Interviewer: The target is a nucleotidyltransferase domain-containing protein from Xanthomonadaceae, and the binder is a 92-residue minibinder.

Target sequence: MALQIERFRPGIAELCRKYRVSRLDLFGSSVGDDFDLRRSDLDFLVDFVDTGPEGAADRYFGLQESLQGLMGRPVDLVVRRAIHNPYFLDSAERQHLNLYAA

Starting binder: GRLVTRTYRFRAKKGTSKSGRIFFLLNRIDKDKKIKNFSILDMKHNGKPLNPITIDADPKGLNYIVIGAKDDADLKDLKDGDEVDVEITYVE

Modelled complex:
Amino acid sequence: MALQIERFRPGIAELCRKYRVSRLDLFGSSVGDDFDLRRSDLDFLVDFVDTGPEGAADRYFGLQESLQGLMGRPVDLVVRRAIHNPYFLDSAERQHLNLYAA
Amino acid sequence: GRLVTRTYRFRAKKGTSKSGRIFFLLNRIDKDKKIKNFSILDMKHNGKPLNPITIDADPKGLNYIVIGAKDDADLKDLKDGDEVDVEITYVE
């Protein structure tokens, strides 16, 4: 059975508003059918409204920790604007599920 | 452009969130140079490897980068102000 992400959407939206997220996507193996729920992290691709070094760690870790608490699973968070490898970005965007857009 | 590999010494900072997670900030890597294809090759504390994650970086050029470690257990011996060595490669 695939992860039932839809029941988490209200909580995800609340966290995205709190941390001023403009876009949050689930990507990679977390979207596919061969996902091992017991051993796999949830992988999110995130855009924050606020950018720059001031407060970056608090936004990142605050959101990551809150999503882990909400989802009951380890969360990997990748900041889209910080990706400098275009091949990784292309790969991540081939298989994604949008969860929030401001 | 040419490939450059350099080791930077970062000072650990403690976040202001409830978790107080340790992170590393480098400002002004080189504002006068065009930096492309940035990646972290290695990050070490006292010779022990850490598993780095990029928390944020300047998308227009590397005027700054904010780095954390993926695993909290890797940071248990670090405190605010401790130093790590980060090996970074890029094209300039």

Where do they meet?

Designer: The binder's strands cover a target helix bearing Ala56, Ala57, Tyr60 and Phe61, with acidic Asp58 and Glu65 alongside. The target's Gly52, Pro53, Arg81 and His84 extend the site. All structures and outcomes here are computed predictions, not measurements.

Interviewer: The first trial changes threonine 16 to lysine in strand 1, where threonine hydrogen-bonds to target Asp58. Is that a predicted gain or loss for binding?

Designer: Seemingly a gain, and this becomes the incumbent, the design that further changes build on. Lys16 makes no steady contact, but binder Lys18 now engages target Asp58, and binder Ser17 rests against target Ala57. The benefit probably comes from these neighbours settling differently.

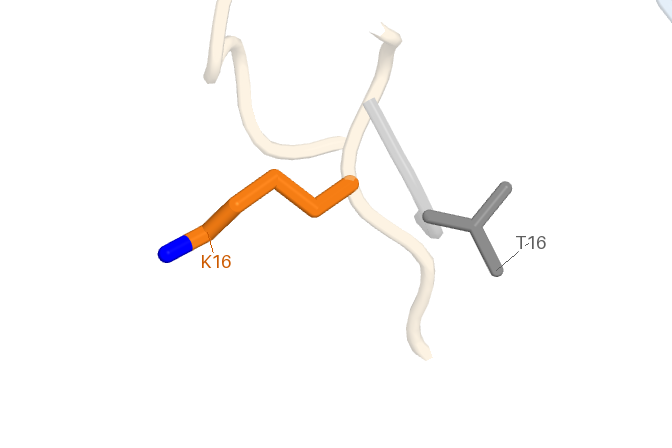
Threonine 16 to lysine, with the old binder overlaid on the new pose: old side chain gray, new orange, and target residues blue, though none is near enough here. These views use one predicted model apiece and draw its polar contacts as dashes; the text goes by what most predictions agree on, which may be fewer bonds.

Interviewer: Next come lysine 18 to arginine, isoleucine 53 to phenylalanine, glycine 68 to phenylalanine and lysine 70 to asparagine. The first two touch target Asp58 and Tyr60; the others graze Phe61 and Asp76. True or false: this costs predicted binding.

Designer: True. Arg18 gains a salt bridge to target Asp58 and Phe68 meets Phe61, but contacts with target His84 are lost. Added bulk may unsettle the fit, though no single change can be blamed.

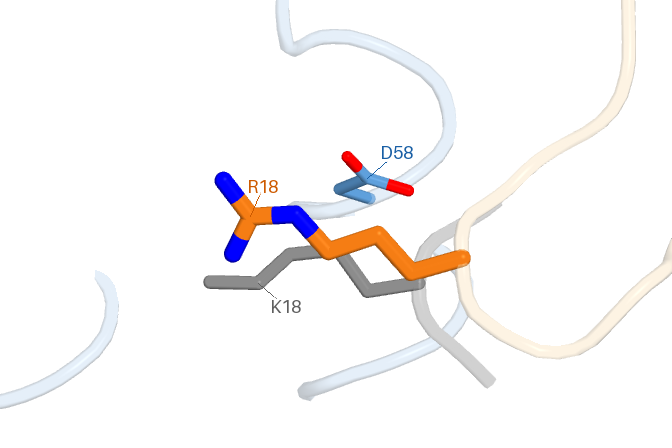
Lysine 18 to arginine, beside target Asp58.

Interviewer: Take phenylalanine 38 to asparagine. This loop residue lies against target His84 and bonds to it through the backbone. Is modelled binding stronger or weaker?

Designer: Much weaker. Asn38 has no steady contact, and the binder shifts. The aromatic ring probably steadies this edge in a way a small polar group cannot.

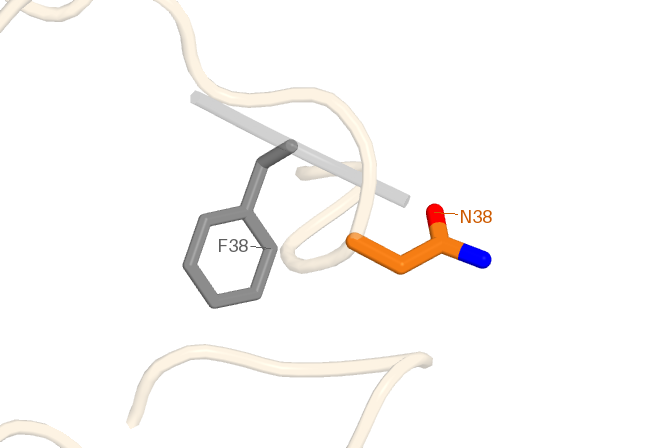
Phenylalanine 38 to asparagine, with the old binder overlaid on the new pose.

Interviewer: Does lysine 18 to arginine alone, in the loop touching target Asp58, strengthen predicted binding?

Designer: No, it weakens it. The Arg18 backbone bonds to target Glu65 instead, and binder Arg21 loses its salt bridge there. Keeping the charge apparently does not keep the loop in place.

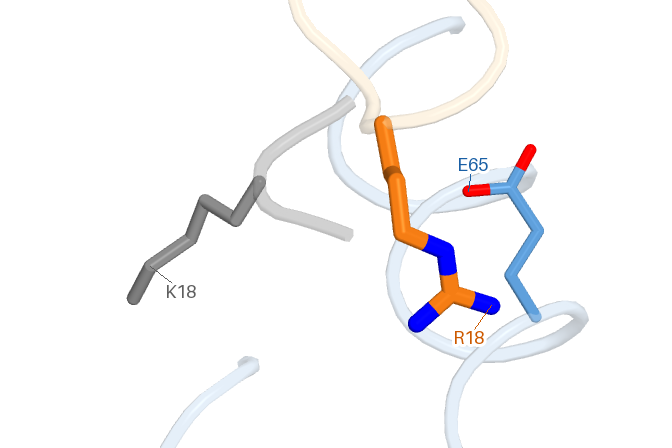
Lysine 18 to arginine, overlaid near target Glu65.

Interviewer: Now phenylalanine 38 to leucine, threonine 54 to serine, tyrosine 64 to phenylalanine and lysine 70 to tyrosine. On the target, Phe38 touches His84, Tyr64 touches Gly52, Pro53 and Arg81, and the others graze Ala82 and Asp76. Would you expect a gain or a loss?

Designer: Seemingly a large loss. The prediction cannot place the binder reliably, so there are no contacts to explain it.

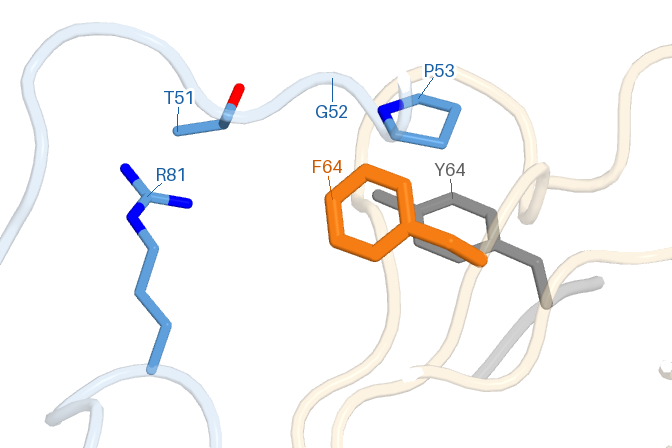
Tyrosine 64 to phenylalanine, with target Gly52, Pro53 and Arg81.

Interviewer: True or false: phenylalanine 23 to tryptophan, on strand 2 against target Ala57, costs binding.

Designer: False; predicted binding is about the same, and the incumbent stays. Trp23 still covers target Ala57, though hydrogen bonds to Gln64 and Glu65 disappear elsewhere. There seems to be room for the larger ring.

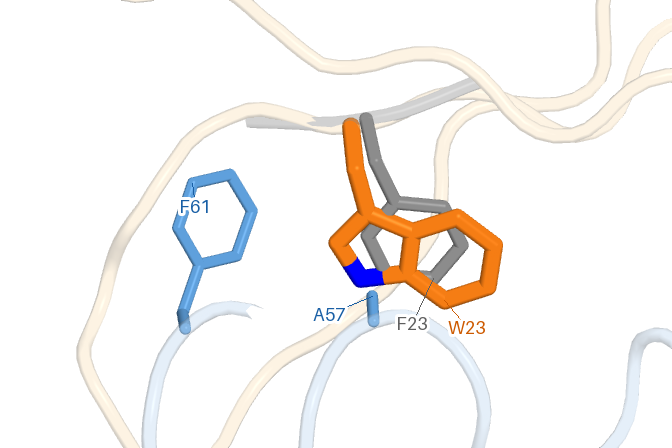
Phenylalanine 23 to tryptophan, with target Ala57 and Phe61.

Interviewer: Combine phenylalanine 23 to tryptophan with serine 17 to lysine, tyrosine 64 to tryptophan and lysine 70 to glutamate. The first two touch target Ala57, Tyr64 bonds to Arg81, and Lys70 grazes Asp76. Stronger or weaker?

Designer: Weaker, as modelled. Glu70 bonds to target Gln64, but Lys17 has no steady partner, Trp64 lacks the Arg81 bond, and binder Lys18 loses its backbone bond to target Asp58. Together, the losses may outweigh the gains.

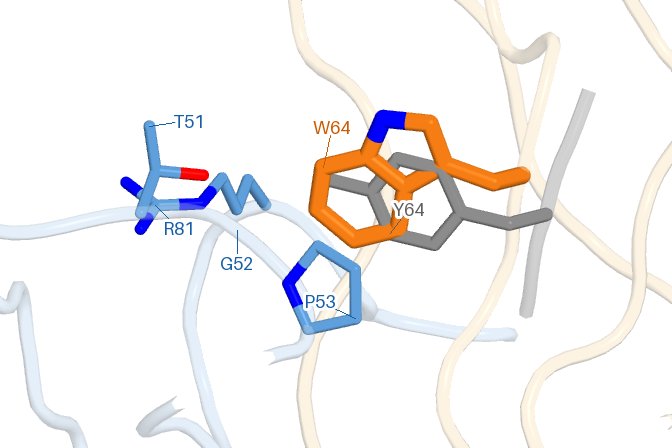
Tyrosine 64 to tryptophan, with target Gly52, Pro53 and Arg81.

Interviewer: Binder Arg21, on strand 2, lies against target Phe61, hydrogen-bonds to Gln64 and pairs with Glu65. Does arginine 21 to leucine strengthen binding?

Designer: No, predicted binding gets far weaker. Leu21 only brushes Phe61. Arginine probably suits this spot because its long chain covers the ring while its charged tip reaches the acid.

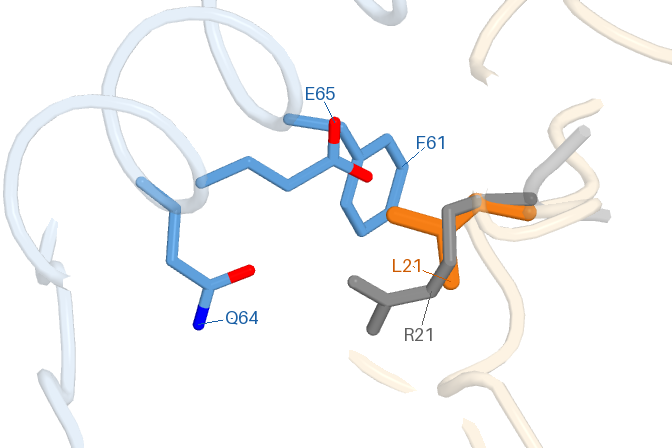
Arginine 21 to leucine, with target Phe61, Gln64 and Glu65.

Interviewer: Next are serine 17 to glutamine, phenylalanine 23 to tryptophan, isoleucine 40 to tyrosine and glycine 68 to leucine. The first two touch target Ala57; the others skim His84 and Phe61. Gain or loss?

Designer: A large predicted loss. Trp23 and Leu68 reach target Phe61, and Tyr40 reaches Pro86, but Gln17 holds nothing steadily. The binder's Lys18 leaves target Asp58 and its Arg21 salt bridge breaks, which extra packing apparently cannot offset.

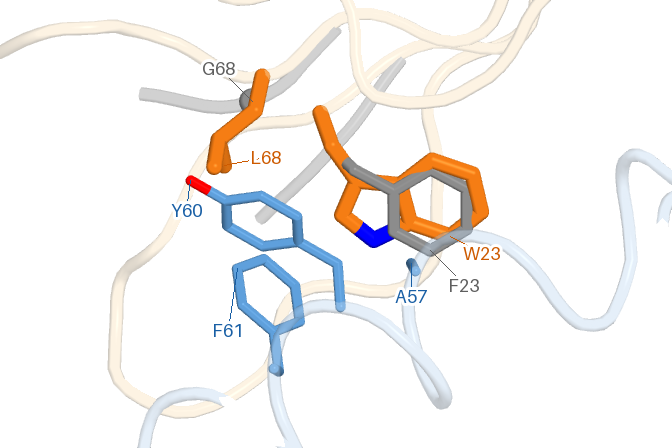
Phenylalanine 23 to tryptophan and glycine 68 to leucine, with target Ala57, Tyr60 and Phe61.

Interviewer: True or false: serine 17 to alanine, on strand 1 against target Ala57, costs binding.

Designer: True, and the predicted loss is large. Ala17 moves onto target Phe61, while binder Lys18 releases Asp58 and binder Arg21 loses its Glu65 salt bridge. Serine's hydroxyl may help shape the adjoining loop.

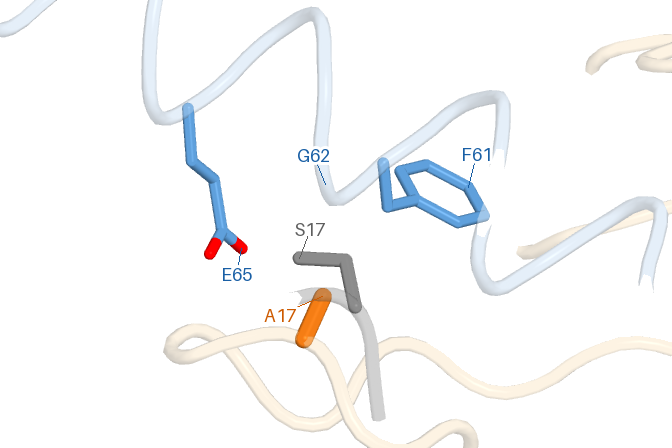
Serine 17 to alanine, overlaid near target Phe61, Gly62 and Glu65.

Interviewer: Binder Ser39, on strand 3, hydrogen-bonds to the backbone of target His84. With serine 39 to aspartate, is binding stronger or weaker?

Designer: Much weaker by prediction, with no dependable placement of the binder. Any reason is tentative, but aspartate adds a charge and cannot donate a hydrogen bond as serine's hydroxyl can.

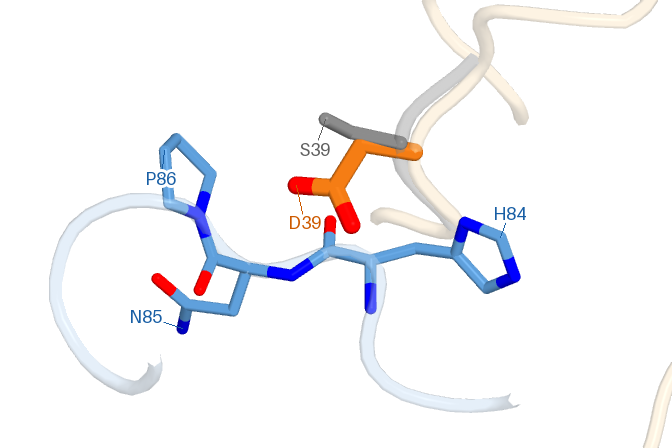
Serine 39 to aspartate, overlaid on the earlier pose near target His84, Asn85 and Pro86.

Interviewer: Consider lysine 18 to glutamine, isoleucine 22 to arginine, phenylalanine 38 to glutamate and serine 39 to asparagine. Lys18 touches target Asp58, Ile22 grazes Phe61, and the others hold His84. Does this strengthen binding?

Designer: No, computed binding falls sharply. Gln18 keeps the Asp58 contacts, but the other three have no steady partners. The binder shifts, and its Ile55 loses much of its helix packing, plausibly because the hold on target His84 has changed.

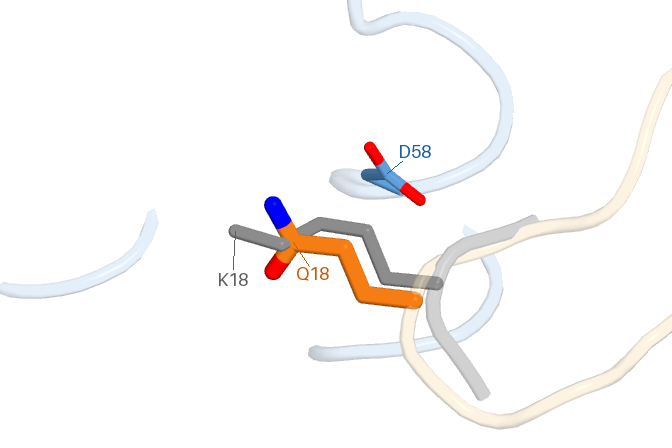
Lysine 18 to glutamine, beside target Asp58.

Interviewer: Now serine 17 to histidine, serine 19 to alanine, phenylalanine 38 to leucine and aspartate 56 to tyrosine. In order, these touch target Ala57, Glu65, His84, and both Gly52 and Arg81. Gain or loss, in your view?

Designer: A large loss is predicted. His17 and Ala19 reach target Phe61, and Tyr56 bonds to Asp50, but Leu38 leaves His84 and the binder shifts. The new contacts probably fail to replace those given up, including the salt bridge to target Arg81.

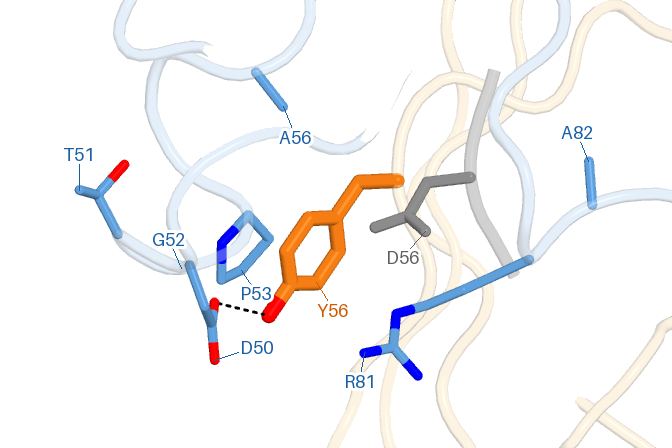
Aspartate 56 to tyrosine, with target Asp50, Gly52, Pro53, Ala56 and Arg81.

Interviewer: True or false: arginine 21 to glutamine, facing target Phe61, Gln64 and Glu65, costs binding.

Designer: True, predicted binding drops. Gln21 keeps the Phe61 packing but neither polar contact. Alongside leucine's larger loss, that suggests both packing and charge matter.

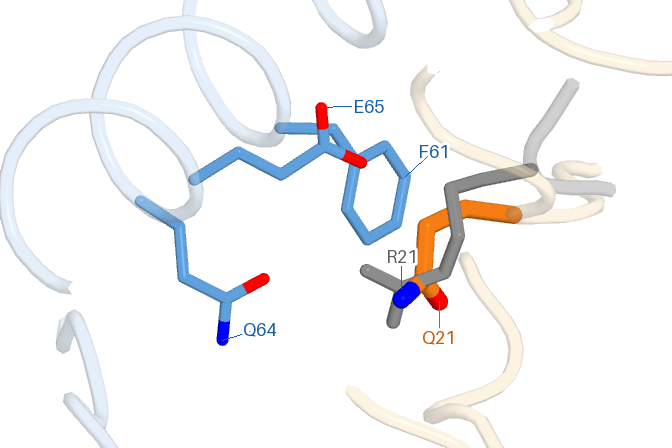
Arginine 21 to glutamine, with target Phe61, Gln64 and Glu65.

Interviewer: Take serine 17 to leucine, lysine 18 to arginine, phenylalanine 38 to glutamine and alanine 57 to tyrosine. The first three touch target Ala57, Asp58 and His84; the binder's alanine skims target Arg81, Ala82 and His84. Stronger or weaker?

Designer: Far weaker, as modelled. Leu17 lies along the target helix and Tyr57 fills out the alanine's contacts, but Arg18 loses Asp58 and Gln38 hardly reaches His84. Loosening both edges probably outweighs the added packing.

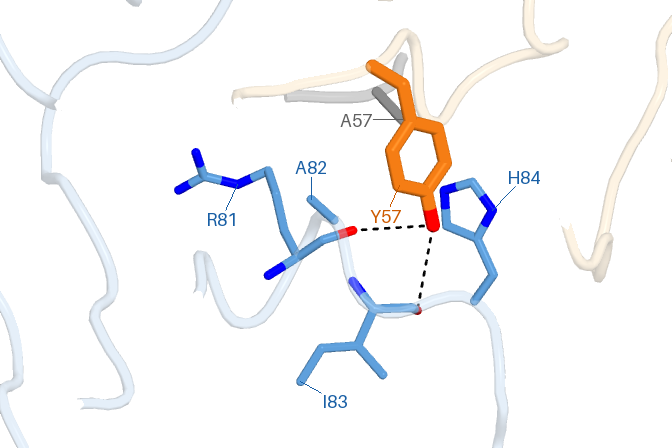
Alanine 57 to tyrosine, with target Arg81, Ala82 and His84.

Interviewer: Next are phenylalanine 23 to tryptophan, threonine 54 to isoleucine, aspartate 56 to serine and proline 59 to glutamate. On the target, Phe23 touches Ala57, Thr54 grazes Ala82, Asp56 bonds to Gly52 and Arg81, and Pro59 rests on Arg81. Does this strengthen binding?

Designer: Yes, predicted binding strengthens, making this the incumbent. Ile54 packs against target Ala82, Ser56 bonds to the Thr51 backbone, Glu59 takes over the Arg81 salt bridge, and Trp23 stays on Ala57. Tryptophan alone is neutral, so better nonpolar packing and the relocated acid may help, but their shares cannot be separated.

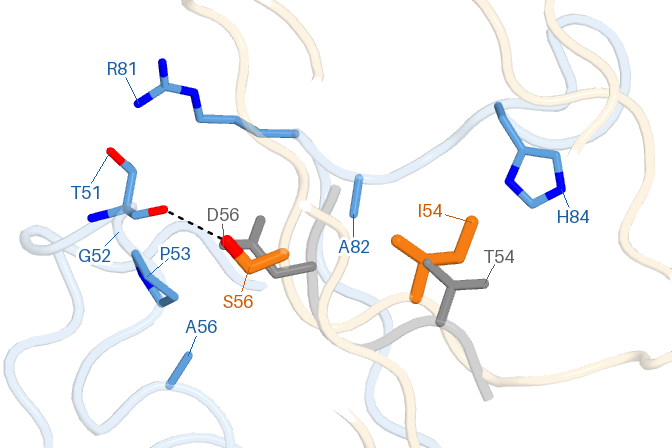
Aspartate 56 to serine and threonine 54 to isoleucine, with target Thr51, Gly52, Arg81 and Ala82.

Interviewer: In this incumbent, Ser17 only brushes target Asp58 and Phe61. Is serine 17 to alanine a gain or a loss here?

Designer: A large predicted loss. Ala17 settles on Phe61, and again the binder's Lys18 and Arg21 lose their links to target Asp58 and Glu65. A residue with little contact can apparently matter by positioning its neighbours.

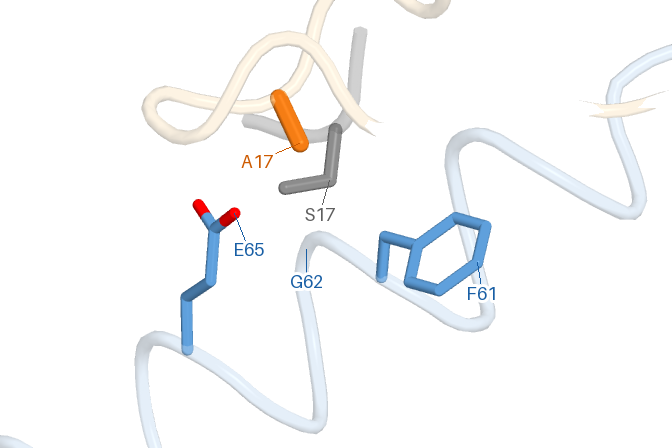
Serine 17 to alanine, overlaid near target Phe61, Gly62 and Glu65.

Interviewer: Combine serine 17 to alanine with tyrosine 8 to phenylalanine, serine 19 to threonine and leucine 41 to asparagine. Ser17 skims the target helix, Ser19 bonds to its Glu65, and the others lack steady contacts. True or false: binding suffers.

Designer: True, heavily, in the prediction. Ala17 meets target Phe61, Thr19 loses Glu65, and Phe8 and Asn41 hold nothing steadily. The same neighbouring links break as with alanine alone, which may be explanation enough.

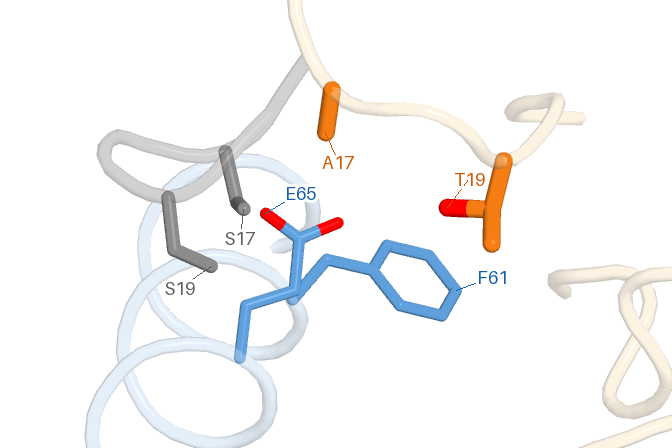
Serine 17 to alanine and serine 19 to threonine, overlaid near target Phe61 and Glu65.

Interviewer: Which design comes out best?

Designer: The one carrying threonine 16 to lysine, phenylalanine 23 to tryptophan, threonine 54 to isoleucine, aspartate 56 to serine and proline 59 to glutamate. Its predicted binding is far better than the starting design's, and its interface is confidently modelled.

Final binder: GRLVTRTYRFRAKKGKSKSGRIWFLLNRIDKDKKIKNFSILDMKHNGKPLNPIIISADEKGLNYIVIGAKDDADLKDLKDGDEVDVEITYVE

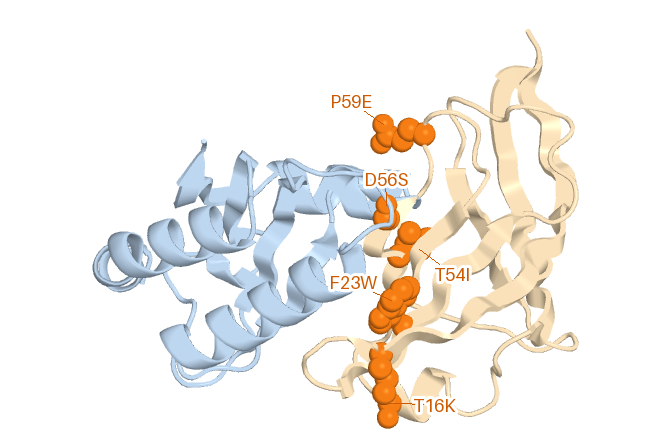
The final complex, target pale blue and binder pale orange, with side chains that differ from the start as orange spheres.

Interviewer: What does this target want from a binder?

Designer: The predictions favor a nonpolar centre: binder Ile53, Ile55 and an aromatic residue at 23 over the target helix, Ile54 on target Ala82, and Tyr64 and Val66 on target Pro53. Around it they favor complementary charges, with binder Arg21, Glu59 and Lys70 facing target Glu65, Arg81 and Asp76.

They also favor keeping binder Ser17, Lys18 and Ser19, which seem to fit the loop to target Asp58 and Glu65. Binder Phe38 and Ser39 are best kept too: every variant replacing either fares far worse, although Ile40 supplies the packing on target His84 in the final model. They disfavor removing the charge at binder position 21, or adding bulk at the expense of these edge contacts.